# Mutating a minibinder against a bacterial site-specific integrase

The starting design is an acidic, helical minibinder of 85 residues, lying against an arginine- and lysine-rich surface of its target, a bacterial site-specific integrase. All structures and changes in binding described here are computed, not measured.

Target: MASFIPYDKGYRAQVFVRGRRKSASFRTLREAKAWAASMERELGEPEPSRRTVSDLLKRYAEEVSAKKKGARPERLRIAATLRDFPDLAAMRLADVRAPDIAAWRDARARQVKASSVQRDMNWMRNAFTIGRLEWRWIDHNPFEGVRGPGATFSRDRRISPAEVKAMCRALHYRTGQAPETKVQEVALIFLIALRTAMRAGEILSLGRDTIDLQRRVARVPHKMQYLTGRPREIPLLPKAVRLLRIVSDRKQCFTITSASLDALWRKARDRLQIADLHFHDSRAEALTRLSRRVDVLTLAKISGHADIRQLMTYYRETAQDIAARLSTGIKSSPASSADPAKACASSPVRPAPGRGSPLETRL

Starting binder: MSDFDLDEFYLDFYDFLLYEMGIDPNSPFEMDLWDLLIDYDFDNPEDAEEFSEEFEEFLEKFEDELNSPEAQEFIEEFREYRRRR

Predicted starting complex, target first:
């Protein structure tokens, strides 16, 4: 409630709310009333939570993260975030807004790839969601309107080792097993695609007469075969040879149809609740990994692309990236650019490893 | 803690290295680990043993990349598991 006491130089406003008294003097009654209304609103509001981002993340690590698959890496990541972003960690939850989250996202994106930034954003978003909905420590969503890192610079869908293992297990396939069911054939086809970048139809065409493990090549149909009379030969890396040896003495390596492959793949994926994983992503993953070992012309021969422009997505560099690389003398080849002479030239006394990411030793 | 799951341990290690340490996914380090992880079936005891030997070789090859306290914690846990076998 408010009172206004006139005196010869104006009005004295007094406000009493929640056992607190505030007063101020003003020249006009209008000013005094405006101040009193503002002060009553401020004093009547509950004091904002004094809890910080650090408090939120520590509780999240203890009570939520511990129950998830991958709990240990996530808890370590949380600890590192508190160490490496102390200004964010010290912010009160009531003060955190979308620009603060975006700044953290962008700082992290300079250190790691988009997929790792997305994983960081996932647990951070979940922590704020739980803090808002279950713990009531914050009353707004600071992630509203914040874009993920993939919205700007994402590559095609990548496939983790965990996803490979989960898919094989869901398809009842064990390493080195000769497939006895169509479901198990799907698993081996998937593994072959990961190692060869072959299309599903090309893998389905394989048989004893098209695989030559001594020469380490496989023959597959080619779009231009009607003109040349010859199939395309795909070179087989050692890990591809190991997979193909399982079935290479069969007249037809696989009995499954393309339609059944698609159906069984989707069934296994949906049972695992794996989002956004298509069988064709196996070829994209293989192309991504091969692009780090060979140049675009060699990759075009492996993958059967007639137009290398379709492969340029795997060799993306901005002009700035190229200029930086040329200034250091590093070759343009992707993952296989290590010169054997450079890789072998090492000092017996190596510098202290100061260029790796520093890690939180404890919190 | 009482349930040492090789599958979970090795996949958590991969996620930690890529995710926490920010290992370049174009590096020989990531490529070797990814290849190593998908080549073996950890439910097969013969594969689990062969993988463990190759994983020791991987750790020696990339010792410089793995010298952080958190990475060393993973490595010590793995080596303690191996000593118990």

The binder's first helix touches target Pro73 and Pro161, while its second sets Trp34 against target Pro161 and Leu194. Salt bridges surround these contacts. Each variant is built on the template, meaning the best design so far, and compared with it.

## Asp15Ile

Binder Asp15, in the first helix, only grazes target Pro73 and Arg119. Given Asp15Ile, the variant is expected to fall short of the template in binding, so Asp15 stays. No reliable pose emerges to explain this, though an acid may suit the nearby arginine.

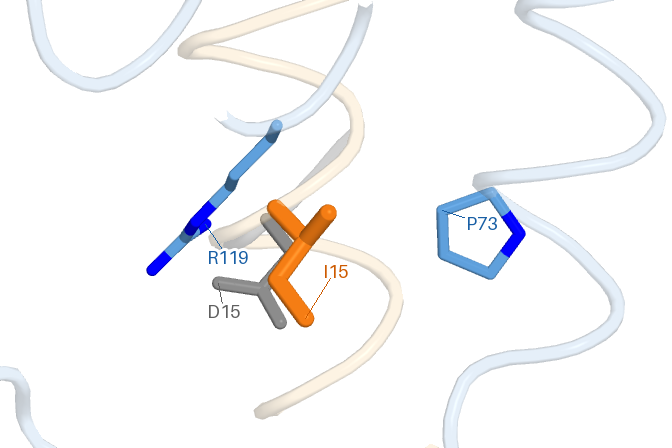
Asp15Ile overlaid on the template's pose near target Pro73 and Arg119, with the old side chain gray, the new one orange and target residues blue. Dashes in these pictures mark polar contacts in a single prediction; some don't hold up in repeat predictions, and the text doesn't count them.

## Glu20Phe and Asp35Lys

Binder Glu20, in the first helix, forms a salt bridge with target Arg77; Asp35, in the second, pairs with target Arg195 and Arg293. With both mutations, the binder is predicted to bind far less strongly, and neither is kept. Its placement is uncertain, but removing one negative charge and reversing another beside arginines is a plausible cause.

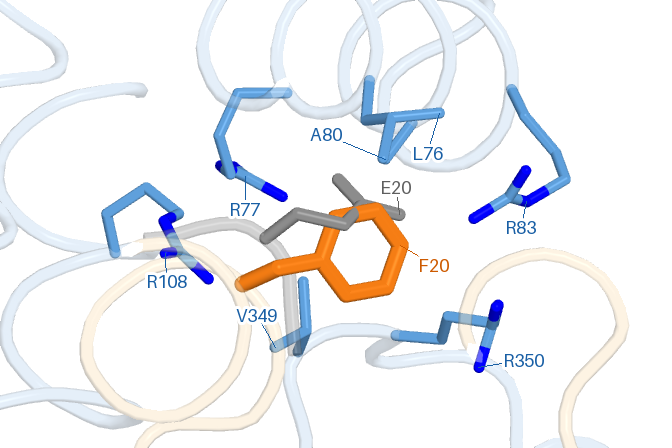
Glu20Phe with target residues including Leu76, Arg77 and Arg108.

## Pro25Glu

Binder Pro25, in a loop, rests against target Lys113 and makes a backbone hydrogen bond to target Arg292. Once Pro25Glu is made, the modelled interaction is strengthened, and this variant becomes the template. Glu25 forms a salt bridge with target Arg158, which probably outweighs the hydrogen bond lost between binder Asn26 and target Arg292.

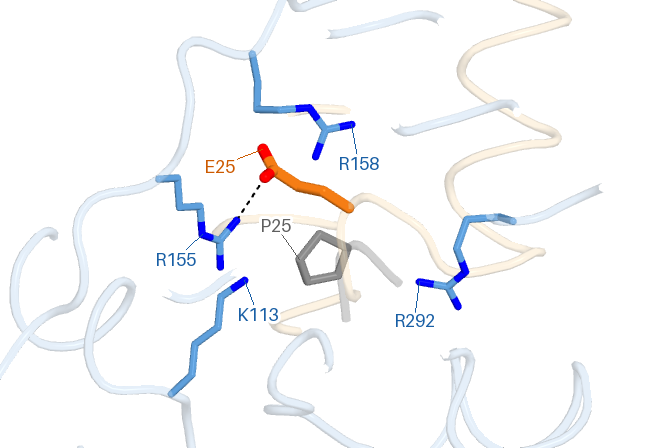
Pro25Glu with target Lys113, Arg155, Arg158 and Arg292.

## Asp7Glu and Glu8Asp

In the binder's first helix, Asp7 pairs with target Arg169, while Glu8 has no lasting target partner. Calculations indicate that these mutations favor complex formation, and both are carried forward. Glu7 keeps the salt bridge and also reaches target Lys165. Its extra length may help, but the pose shifts too, and neither mutation is tested alone.

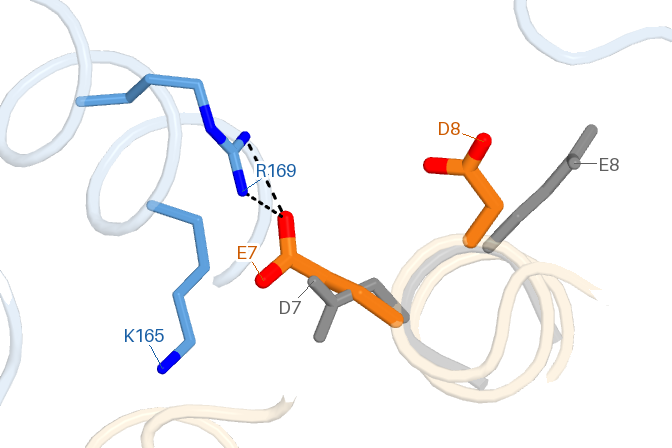
Asp7Glu and Glu8Asp with target Lys165 and Arg169.

## Glu20Asp and Asp39Tyr

Binder Glu20 pairs with target Arg77, and binder Asp39, in a loop, with target Arg195, Lys239 and Arg242. This variant is predicted to bind less tightly than the template and is set aside. Asp20 retains its salt bridge, whereas Tyr39 merely leans on target Lys239 and Arg242. The lost charge is the likelier cause, although the effects are not separated.

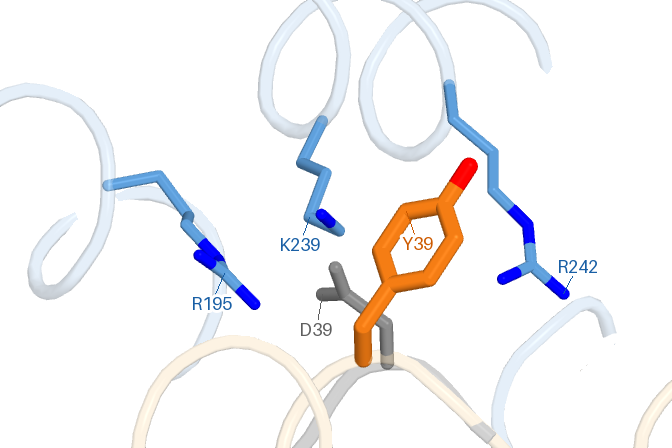
Asp39Tyr with target Arg195, Lys239 and Arg242.

## Glu25Ile and Asp35Glu

In the current template, Glu25 pairs with target Lys113 and Arg158, and Asp35 with target Arg195 and Arg293. Given these mutations, binding is expected to fall far short of the template's, and both are dropped. Ile25 touches target Arg158 but cannot pair with its charge. Glu35 keeps both bridges, yet binder Trp34 loses contact with target Leu194. Lost charge and disturbed packing could each contribute.

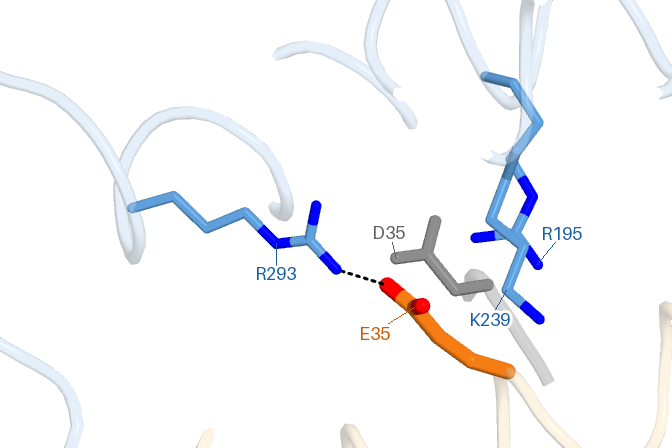
Asp35Glu with target Arg195, Lys239 and Arg293.

## Glu30Trp and Leu37Asp

In the binder's second helix, Glu30 pairs with target Arg289, while Leu37 touches target Pro161 and hydrogen-bonds through its backbone to target Lys165. Mutated this way, the binder is predicted to bind much less strongly, so the template stands. With no dependable pose, a lost salt bridge and a charge placed beside proline are only candidate explanations.

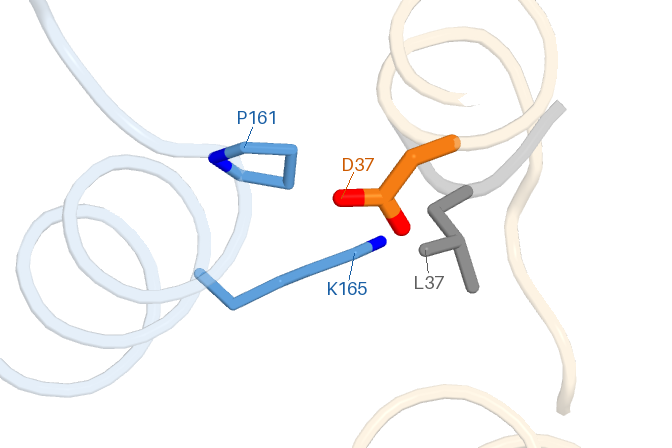
Leu37Asp with target Pro161 and Lys165.

## Tyr14Leu and Trp34Thr

Binder Tyr14 and Trp34 both lie against target Pro161. The tryptophan also contacts target Leu194 and Arg289 and hydrogen-bonds to the backbone of target Ile159. Once both are replaced, the computed interaction is severely undermined, and the variant is discarded. It cannot be placed reliably; the smaller side chains probably fail to cover the nonpolar patch as the rings do.

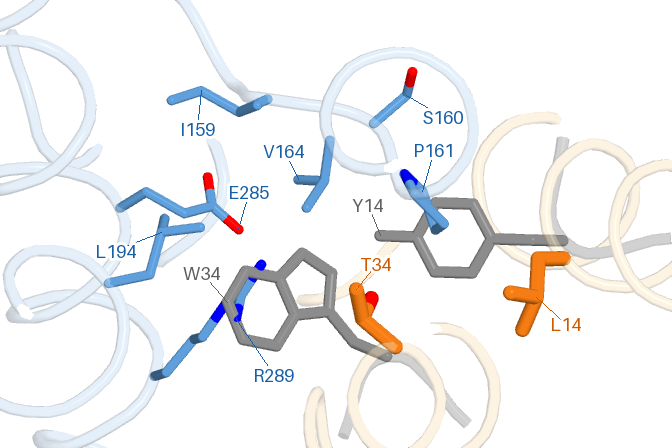
Tyr14Leu and Trp34Thr with target residues including Ile159, Pro161, Leu194 and Arg289.

## Phe29Arg and Leu37Gly

Binder Phe29, in the second helix, makes no consistent target contact, while Leu37 meets target Pro161 and Lys165. Calculations indicate that this pair of mutations favors the complex, and both enter the template. Arg29 finds no steady partner either, and Gly37 preserves the backbone bond to target Lys165. Binder Tyr10 now reaches target Pro161, and the binder's Tyr19 backbone bonds to target Arg108. The benefit may therefore be indirect, and cannot be assigned to either mutation.

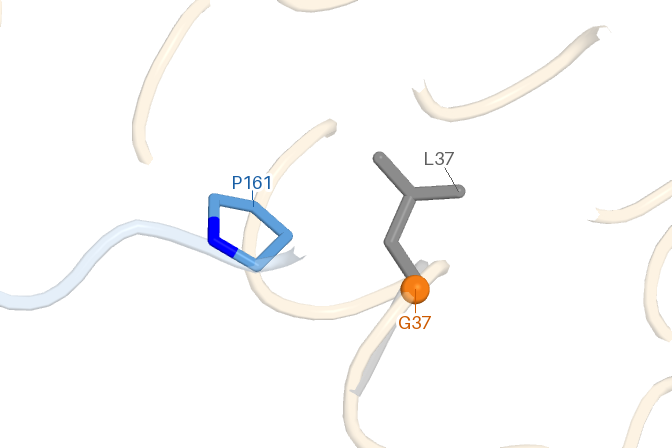
Leu37Gly with target Pro161.

## Tyr19Phe and Met31Leu

Binder Tyr19, in the first helix, lies against target Ser116 and Arg119 and hydrogen-bonds to target Asp120 and Trp123. Binder Met31, in the second, touches target Arg292 and Arg293. The doubly mutated variant is modelled as binding less tightly and is not retained. Lacking a hydroxyl, Phe19 loses both side-chain hydrogen bonds, a plausible cost. Leu31, now against target Arg289 and Arg292, may also matter.

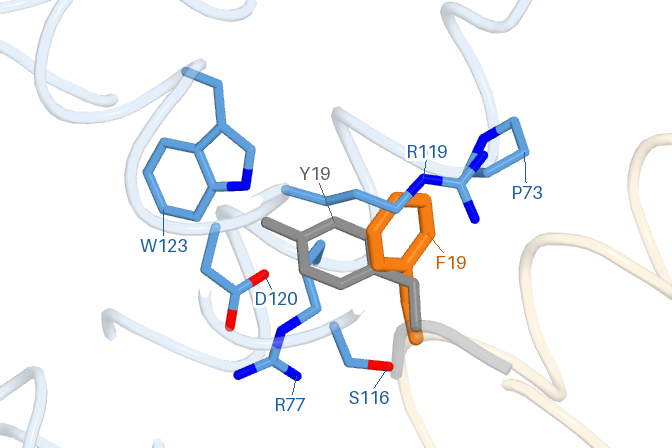
Tyr19Phe with target residues including Ser116, Arg119, Asp120 and Trp123.

## Pro28Tyr and Asp41Asn

Binder Pro28, in the second helix, has no stable target contact. Binder Asp41, in a loop, pairs with target Arg174 and touches target Thr175. Given these mutations, the variant is expected to trail the template in binding, and neither is adopted. Tyr28 gains no partner and Asn41 keeps only the threonine contact, pointing tentatively to the lost salt bridge.

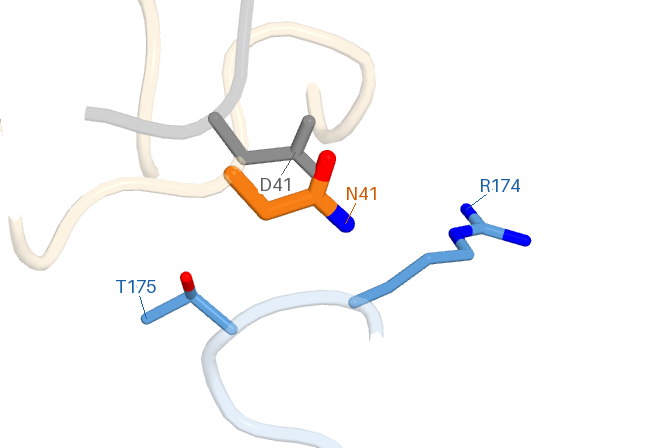
Asp41Asn with target Arg174 and Thr175.

## Asp12Ser and Leu18Val

In the binder's first helix, Asp12 contacts target Arg72, and Leu18 just brushes target Ser116. With these mutations, the binder is predicted to bind more strongly and becomes the template. Ser12 nestles against target Gly70, Arg72 and Pro73, and the Val18 backbone bonds to target Lys113. Binder Asp5 gains a salt bridge to target Lys69, and binder Asp8 a hydrogen bond to the target's Gly70 backbone, though some other contacts disappear. Smaller side chains may let the helix settle closer, with either mutation or both responsible.

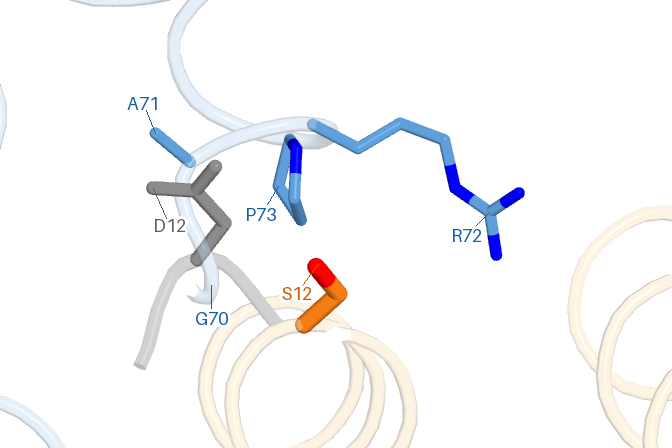
Asp12Ser with target Gly70, Ala71, Arg72 and Pro73.

## Glu25Val and Asp41Asn

Binder Glu25 now hydrogen-bonds to target Ser115 and, through its backbone, to target Arg292; binder Asp41 still pairs with target Arg174. Once both are mutated, the predicted interaction is weakened, leaving the template unchanged. Val25 simply touches target Arg158, and Asn41 again loses the salt bridge. Both sites seem to prefer acids, although their shares of this loss are unknown.

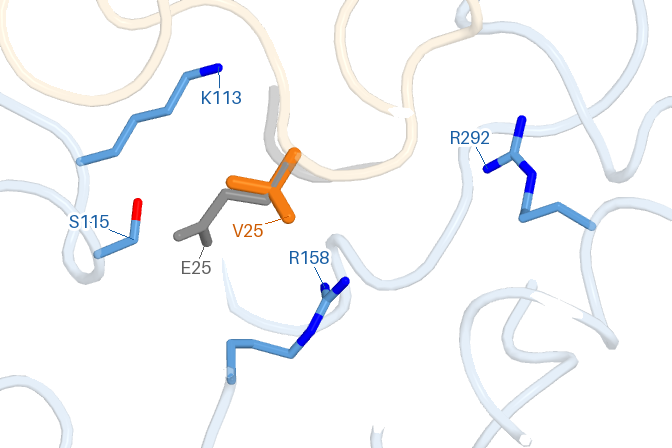
Glu25Val with target Lys113, Ser115, Arg158 and Arg292.

## Asp39His

In this template, binder Asp39 forms a salt bridge with target Arg195. Calculations indicate that Asp39His disfavors complex formation, so the aspartate stays. His39 touches target Lys239 and hydrogen-bonds to target Arg242, but the bridge is gone. As with tyrosine, a ring seems a poor substitute for negative charge in this basic cluster.

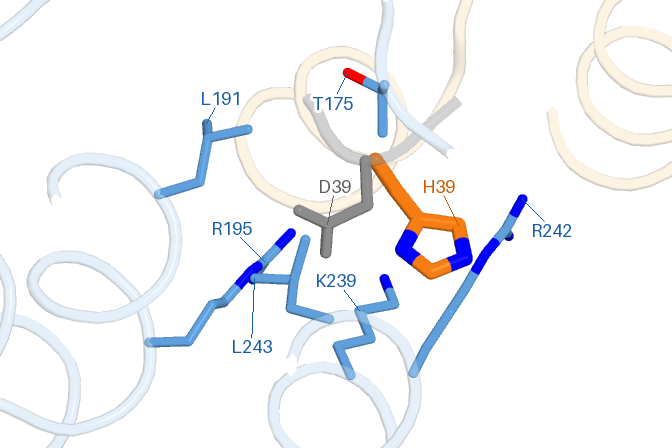
Asp39His with target residues including Arg195, Lys239 and Arg242.

## The resulting design and what the target wants

The best design overall carries Asp7Glu, Glu8Asp, Asp12Ser, Leu18Val, Pro25Glu, Phe29Arg and Leu37Gly. It is predicted to bind far better than the starting design, with a confidently modelled interface.

Final binder: MSDFDLEDFYLSFYDFLVYEMGIDENSPREMDLWDLGIDYDFDNPEDAEEFSEEFEEFLEKFEDELNSPEAQEFIEEFREYRRRR

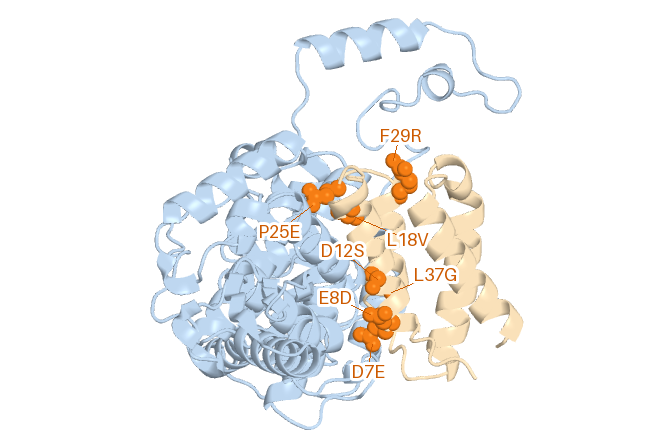
The final complex, with the target pale blue, the binder pale orange and the mutated side chains as orange spheres.

The predictions favor an aromatic center surrounded by acids. Binder Tyr10, Tyr14 and Trp34 cover target Pro161, while Tyr19 lies along target Ser116 and Arg119. Acids at binder positions 7, 15, 20, 30, 35, 39 and 41 meet target arginines, and Glu25 adds polar contacts from its loop. Single mutations support Asp15, Glu25 and Asp39 most directly; the other preferences rest on paired mutations or modelled contacts.

The predictions also favor smaller side chains at binder positions 12, 18 and 37, in the combinations tried. They argue against neutralizing or reversing the salt-bridging acids and, with less certainty about each mutation's part, against shrinking the central aromatics, removing the Tyr19 hydroxyl or placing an acid beside target Pro161.